Binding a mixed surface on an ArsR-type helix-turn-helix protein

A surface that mixes oily and polar groups poses two problems at once: a binder must cover the nonpolar parts closely, yet give partners to the polar groups it takes away from water. This site, on an ArsR-type helix-turn-helix domain-containing protein, is such a surface. The binder is a 71-residue miniprotein. All structures and outcomes described here are computed predictions, and none has been measured in a laboratory.

Target sequence: MPDPSPEQPLYEIKANLFKALAHPARIRVLEILSTNGEPTAVSELLTATELEPTLLSQHLGVLKRHHVVTGNRTGNAVFYELAHPKISDLLVIARTFLIDTLGAQREQFDAISSLPPVTPR

Starting binder: SVEEALDLLLAVTDVSDPAEARAKIREFSPEERELLEEHLEEVLEDGEDPDDPDINEHFRFILRAVREVRQ

A model of the two together, with the target as the first chain:
Amino acid sequence: MPDPSPEQPLYEIKANLFKALAHPARIRVLEILSTNGEPTAVSELLTATELEPTLLSQHLGVLKRHHVVTGNRTGNAVFYELAHPKISDLLVIARTFLIDTLGAQREQFDAISSLPPVTPR
Amino acid sequence: SVEEALDLLLAVTDVSDPAEARAKIREFSPEERELLEEHLEEVLEDGEDPDDPDINEHFRFILRAVREVRQ
């Protein structure tokens, strides 16, 4: 039996959001939805992710339960989209952070690999 | 179809109260309930997602609700 919900602290809500995002398949789904910028059919998600249908159901279930995506039926198809455009912004921030971090690592590696010539003395 | 099953599953995914779950499931046709049941059995057969251990328990909760409505 679920308890009545007390007001949950924001840091717990944020942690749950990040748990919902913390799987490569779910990131891939969100990237597809973000790139399309419009509702995307389940059949397109299956093709683009190459996931087995039962696994896609699990991942979409997690994303839906945490309010990251919404699903709507139109005719015989179900279409999914990001629940809010801020989800796309979050993905961009994560990508930018990783690019900056990998760039710093590459510069550090390049500096070590490019040792200055021994100066005669 | 998998798409229909997923739509039915997602209509009840955010429900945590058993009576509410059964009420929503009763709104489905008998054929839709059977489709949802089969799909949930397949999903649960694939095993637990180690990154979200609660999702399979939630799917078991929904499956139990579907079976209770069928009775």

The target offers nonpolar side chains at Val42, Leu46, Pro53 and Val78, a polar helical face of Thr54, Ser57 and Gln58, and positive charges at Lys64, Arg65 and Arg73. The binder lays its first helix across Val42 and the neighbouring strands, while its third and fourth helices meet the polar face. Each mutant is made from and compared with the reference, the best design so far. Substituted residues always belong to the binder, and the partners they touch belong to the target.

The first mutant changes Val2 to Glu near the start of helix 1, where the valine rests on the target's Pro53. The modelled interaction is about as strong as before, and the reference stays. Glutamate still lies against Pro53, although the binder's Thr13 loses its hold on Arg65. This position probably remains exposed enough for the carboxylate to stay in water while the side chain's carbons touch the proline.

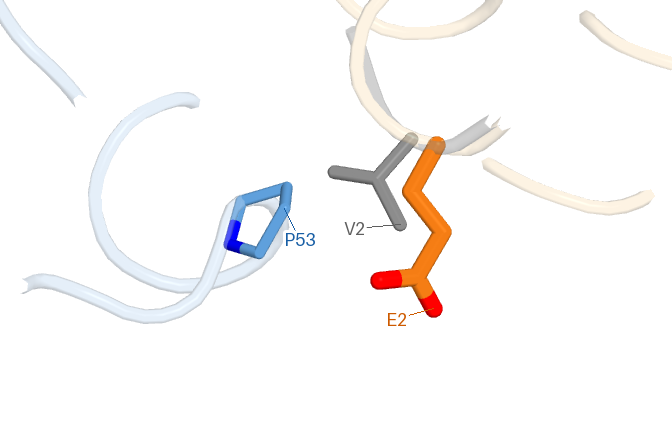
Val2 to Glu beside the target's Pro53, with the old binder laid onto the new pose; in close-ups the old side chain is gray, the new one orange and the target blue. Throughout, dashed lines are the polar contacts of just the one model drawn; the text follows the consensus of the predictions, so the two can differ.

The next mutant combines Glu4 to Ile, Asp7 to Glu, Leu10 to Phe and Asn56 to Glu. Glu4 only grazes Arg73, whereas Asp7 forms a salt bridge with it and touches Val78. Leu10 lies against Lys64 and Tyr80, and Asn56 hydrogen-bonds to Gln58. Predicted affinity is essentially unchanged, so none is kept. Phe10 spreads over Ser57, Leu60, Val78 and Tyr80, but Glu7 trades the salt bridge for contact with Ala77, and Ile4 and Glu56 find no lasting partner. Added packing may offset the lost polar bonds.

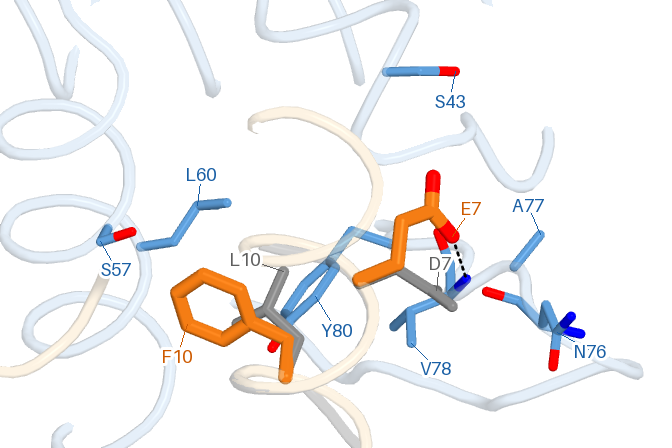
Leu10 to Phe and Asp7 to Glu near the target's Leu60, Ala77, Val78 and Tyr80, with the old binder laid onto the new pose.

Leu6, in helix 1, sits against Val42, Ser57 and Tyr80. With the single substitution Leu6 to Met, the modelled interaction gets stronger, and this mutant becomes the reference. Methionine keeps Val42 and now reaches Leu46, Pro53 and Leu56, an entirely nonpolar group. Its unbranched, flexible chain probably fits among them in a way that forked leucine cannot.

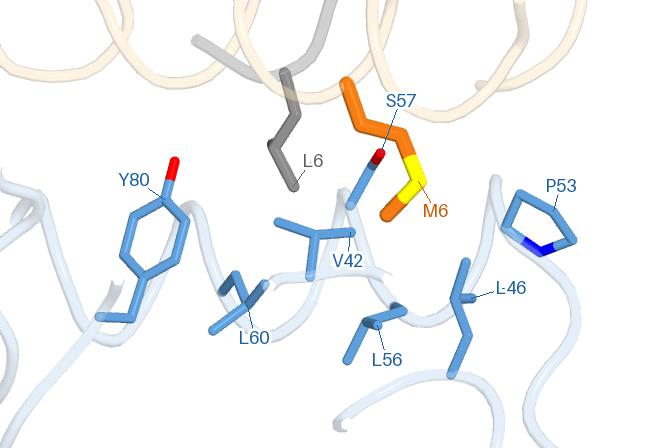
Leu6 to Met among the target's Val42, Leu46, Pro53, Leu56, Ser57 and Tyr80.

In helix 4, Phe59 rests against the target's Gln58, and another mutant changes Phe59 to His. Predicted affinity is lower, and the substitution is dropped. The complex has no reliable predicted arrangement, so no new contacts can be read. The larger, nonpolar phenyl ring may cover the glutamine better, or better support the binder's own helices.

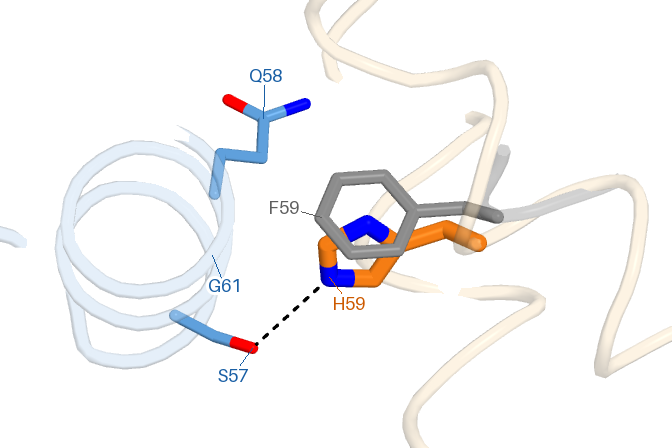
Phe59 to His near the target's Ser57, Gln58 and Gly61.

Glu3 to Pro, Asp7 to Glu, Leu10 to Lys and Glu42 to Asp come together. In the reference, Glu3 touches Ser43, Asp7 touches Val78, Leu10 lies on Leu60 and Tyr80, and Glu42 brushes Thr54. The modelled interaction gets much weaker, and the reference holds. The binder cannot be placed with confidence. Lysine would bring a charge into a nonpolar contact close to the target's own Lys64, a plausible cost, though it is not separated from the other substitutions.

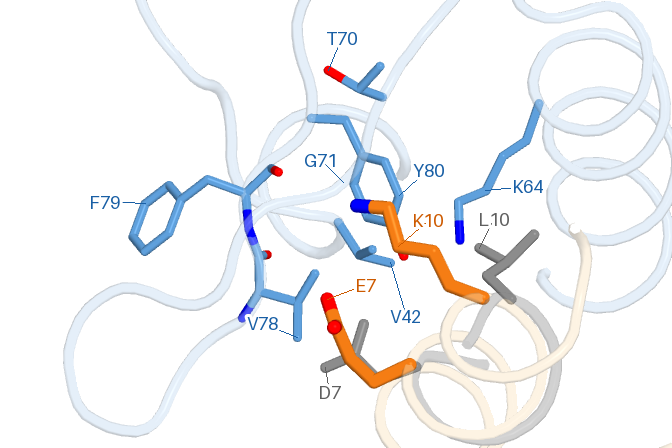
Leu10 to Lys and Asp7 to Glu near the target's Val42, Lys64, Val78 and Tyr80, with the mutant laid onto the earlier design's pose.

Another mutant carries Val2 to Met, Met6 to Tyr, Asp7 to Asn and Ile55 to Tyr. The old residues touch, in order, Pro53, the nonpolar group around Val42, Val78, and both Gln58 and Val62. Predicted affinity is far lower, and all are discarded. The docking is uncertain. A rigid tyrosine ring may not fit where methionine bends, but any of these substitutions could contribute.

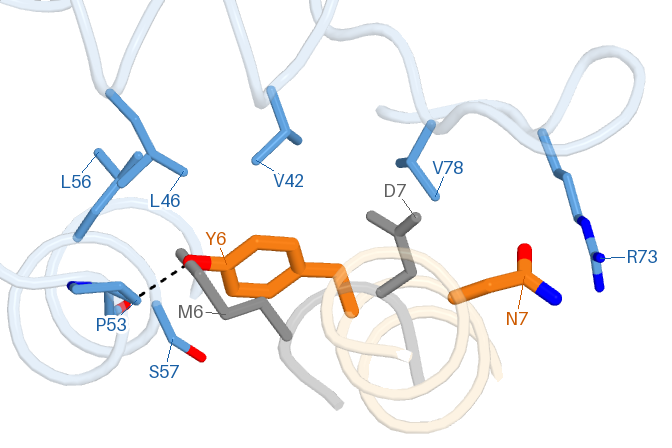
Met6 to Tyr and Asp7 to Asn near the target's Val42, Leu46, Pro53, Arg73 and Val78.

Leu10 to Met is paired with Val43 to Asp, Asn56 to Tyr and Phe59 to Leu. Leu10 covers Leu60 and Tyr80, while the other three converge on the target's Gln58, Asn56 through a hydrogen bond and Val43 touching Thr54 as well. This mutant is set aside, with a much weaker modelled interaction. No dependable binding geometry emerges. Remaking so much of the glutamine's surroundings, including a charge in place of valine, is a likely cause.

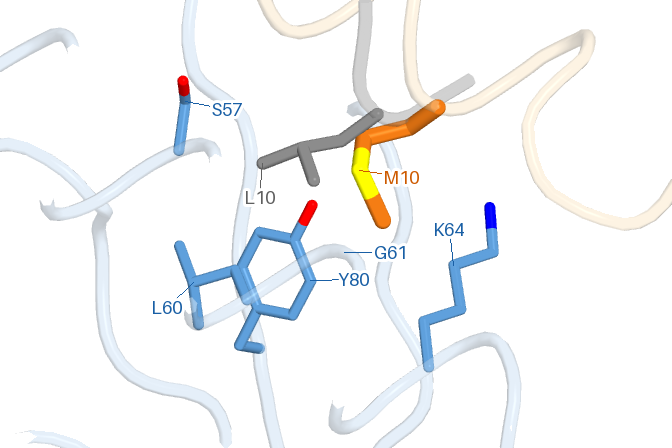
Leu10 to Met near the target's Leu60, Lys64 and Tyr80.

Within helix 1, a mutant changes Glu3 to Asp, Asp7 to Glu and Leu9 to Phe. These residues touch Ser43, Val78 and, faintly, Ser57. Predicted affinity is lower, leaving the reference in place. Glu7 makes a salt bridge with Arg73 and Phe9 settles on Ser57, but Asp3 leaves Ser43, and the binder's Met6 slips away from Leu46 and Pro53. The helix may sit less well overall; a new salt bridge evidently does not guarantee a gain.

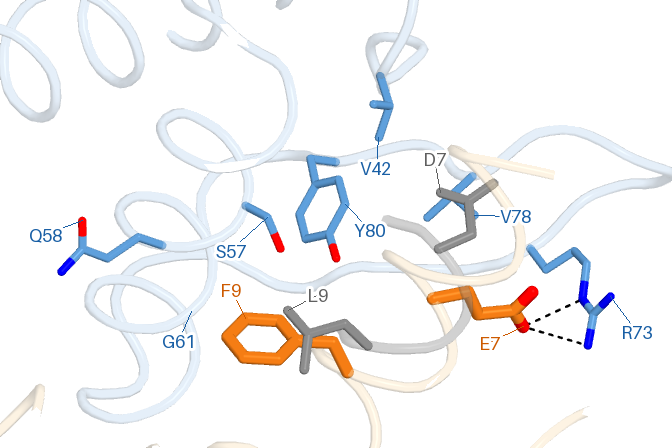
Asp7 to Glu and Leu9 to Phe near the target's Ser57, Arg73 and Val78.

The next set is Glu3 to Leu, Asp7 to Asn, His39 to Phe and Glu42 to Lys. Glu3 and Asp7 touch Ser43 and Val78. In helix 3, His39 lies on Thr54 and hydrogen-bonds to Ser57, and Glu42 just reaches Thr54. The modelled interaction gets stronger, and all four pass into a new reference. Leu3 stays on Ser43, Asn7 hydrogen-bonds to Arg73 and the backbone of Asn76, Phe39 covers Pro53, Thr54 and Ser57, and Lys42 lies along Thr54. Broader nonpolar cover and a neutral amide that both donates and accepts hydrogen bonds may each help. The gain comes even though Met6 loses Leu46 and Pro53 here too, so those particular contacts seem dispensable.

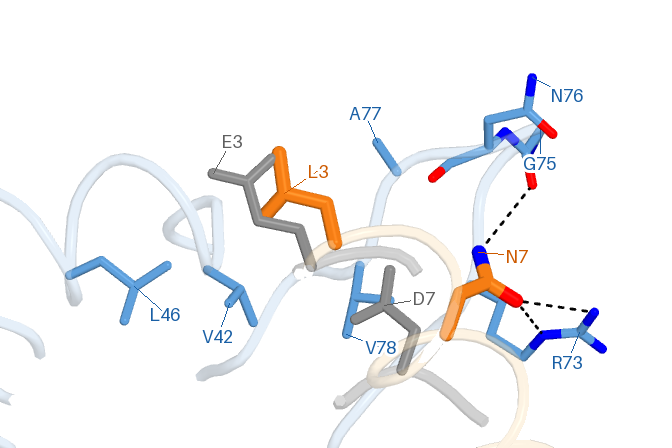
Asp7 to Asn and Glu3 to Leu near the target's Val42, Leu46, Arg73, Asn76 and Val78.

Met6 now touches Val42, Leu56 and Ser57, and a mutant changes only Met6 to Asn. Predicted affinity is much lower, so methionine stays. Asparagine hydrogen-bonds to Ser57 but abandons the nonpolar partners, and the binder's Asn7 loses its hydrogen bonds to Arg73. A short polar side chain probably cannot repay the loss of that oily contact.

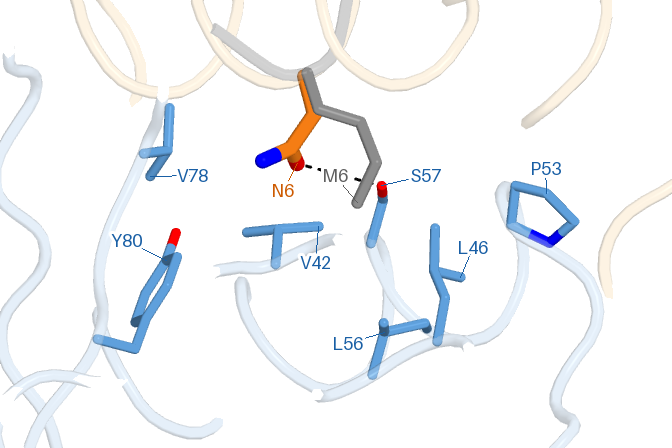
Met6 to Asn near the target's Val42, Leu56 and Ser57.

Leu3 to Val comes with Asp46 to Lys and Gly47 to Tyr. Leu3 touches Ser43, Asp46 at the end of helix 3 hydrogen-bonds to Thr54, and Gly47 in the following loop skims Gln58. The result is a weaker modelled interaction, and the mutant is not adopted. Val3 keeps Ser43 and Tyr47 reaches Leu55 and Gln58, but Lys46 has no stable partner. Losing the aspartate's hydrogen bond may matter, as may losing glycine's backbone freedom.

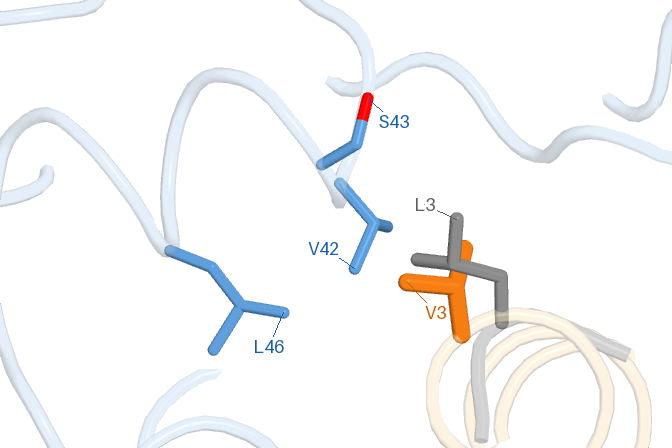
Leu3 to Val near the target's Val42, Ser43 and Leu46.

A further mutant has Val2 to Ser, Phe39 to Trp, Lys42 to Phe and Glu48 to Tyr. Val2 and Phe39 both touch Pro53, Phe39 and Lys42 both touch Thr54, and Glu48 has no regular partner. Predicted affinity falls far below that of the reference, which is retained. The binder's placement is doubtful. Bulkier rings may crowd the area around Thr54, though the cause cannot be assigned.

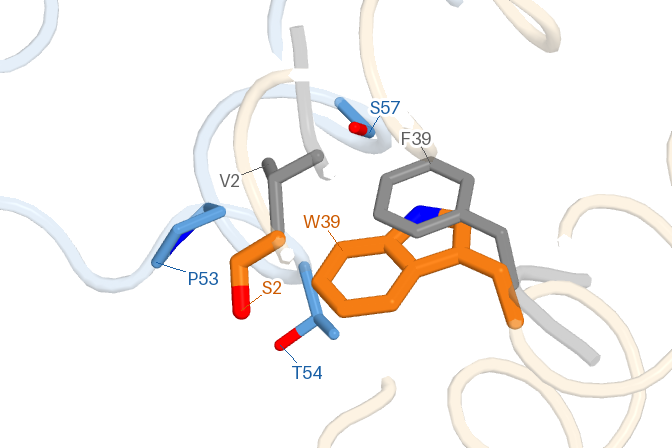
Phe39 to Trp and Val2 to Ser near the target's Pro53, Thr54 and Ser57.

Val2 to Ile, Asp14 to Asn, Val43 to Asn and Phe59 to Ile are made together. Val2 touches Pro53, Asp14 forms a salt bridge with Lys64, and Val43 and Phe59 both lie against Gln58. The modelled interaction gets much weaker, and nothing is carried forward. The prediction settles on no trustworthy complex. Removing the charge that pairs with Lys64 and disturbing the cover on Gln58 are both plausible reasons.

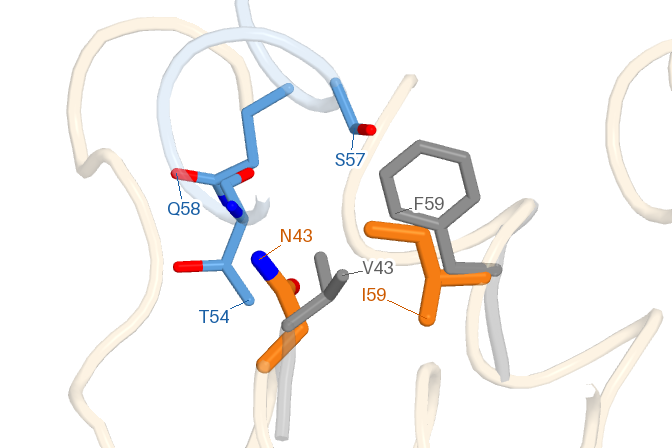
Val43 to Asn and Phe59 to Ile near the target's Thr54, Ser57 and Gln58, with the mutant laid onto the earlier design's pose.

Another combination is Ala11 to Leu, Ser16 to Arg, Val43 to Ile and Asp46 to Tyr. Ala11 touches Arg73, Ser16 has no steady partner, Val43 rests on Thr54 and Gln58, and Asp46 hydrogen-bonds to Thr54. Predicted affinity is lower, and the reference stands. Leu11 and Ile43 keep the old contacts. Arg16 pairs with the target's Asp3 but comes close to the like charge of Arg65, and Tyr46 loses Thr54. That repulsion and the missing hydrogen bond may outweigh the new salt bridge.

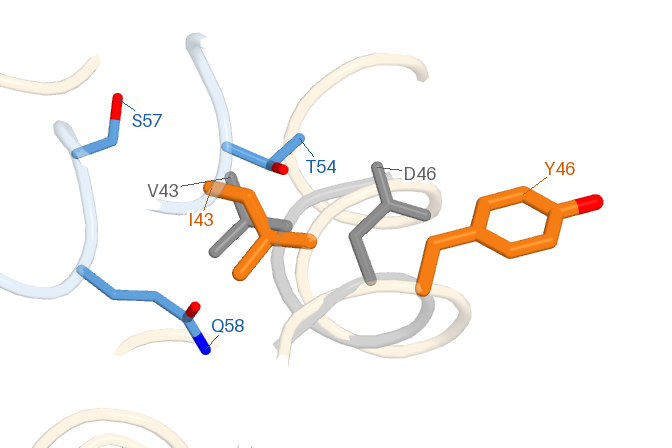
Val43 to Ile and Asp46 to Tyr near the target's Thr54, Ser57 and Gln58.

Met6 to Ser is joined by Ser16 to Lys and Glu48 to Ile. Only Met6 has steady contacts, with Val42, Leu56 and Ser57. A much weaker modelled interaction rules this mutant out. Its binding mode is unresolved. Serine is the likeliest cause, since it is short and polar like the asparagine tried alone at this position.

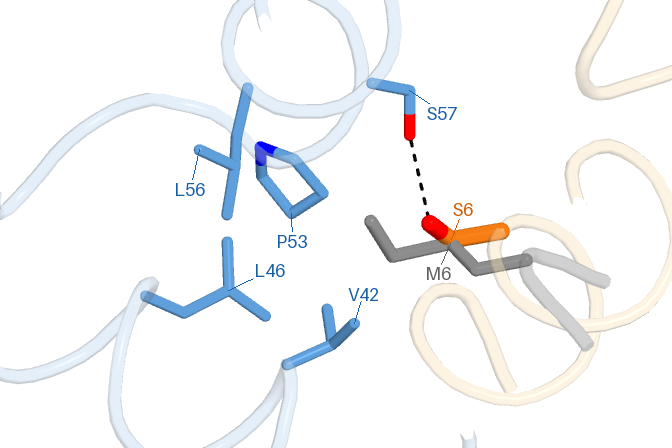
Met6 to Ser near the target's Val42, Leu56 and Ser57.

Phe28 to Tyr is combined with Asp54 to Tyr and Ile55 to Val. Phe28, in a loop, has no consistent target contact; in helix 4, Asp54 lies against Arg65, and Ile55 against Gly61, Val62 and Arg65. Predicted affinity is higher, and the mutant becomes the reference. Tyr54 packs against Arg65, Val55 keeps Gly61 and Val62, and Tyr28 grazes Arg73. Meanwhile the binder's Met6 regains Leu46 and Pro53, and Asn7 gives up its hydrogen bonds to Arg73 and Asn76. An aromatic ring suits arginine's flat, charged group, and the smaller valine may leave it room, but neither effect is isolated.

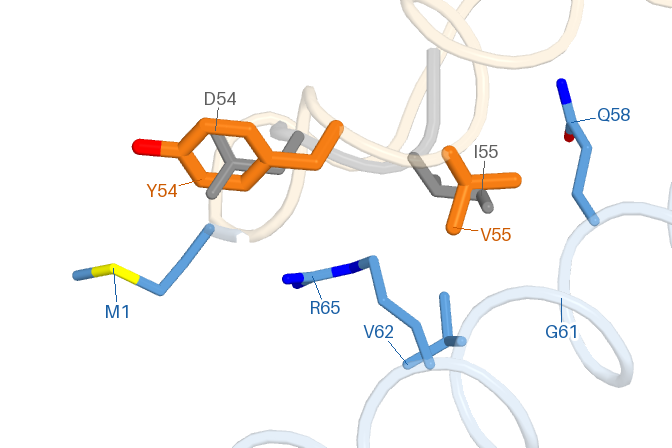
Ile55 to Val and Asp54 to Tyr near the target's Gly61, Val62 and Arg65.

This is the best design overall, with a confidently modelled interface and a predicted affinity far higher than at the start. It carries Glu3 to Leu, Leu6 to Met, Asp7 to Asn, Phe28 to Tyr, His39 to Phe, Glu42 to Lys, Asp54 to Tyr and Ile55 to Val.

Final binder: SVLEAMNLLLAVTDVSDPAEARAKIREYSPEERELLEEFLEKVLEDGEDPDDPYVNEHFRFILRAVREVRQ

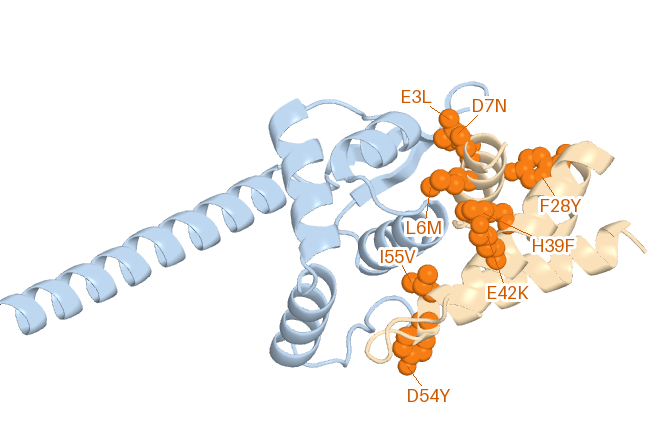
The whole final complex, with the target pale blue, the binder pale orange and the side chains that differ from the start as orange spheres.

The clearest preferences in the predictions come from single substitutions. They favor a flexible nonpolar side chain at binder position 6, methionine over leucine, for the target's Val42, Leu46, Pro53 and Leu56. They also favor phenylalanine over histidine at position 59, against Gln58.

Grouped substitutions give less certain support to nonpolar residues at binder positions 3, 10 and 43, Phe39 and Lys42 over the target's Thr54, and Tyr54 with Val55 along the target's helix from Gly61 to Arg65. The best design also keeps polar partners in place: the binder's Asn7 bonds to the backbone of Val78, its Asp46 to Thr54 and its Asn56 to Gln58, while its Asp14, Asp49 and Asp52 pair with the target's Lys64, Arg26 and Arg65. The predictions disfavor short polar residues at position 6 and, more tentatively, polar or charged ones at 10 and 43, larger rings at 39 and 42 together, and replacement of Asp46.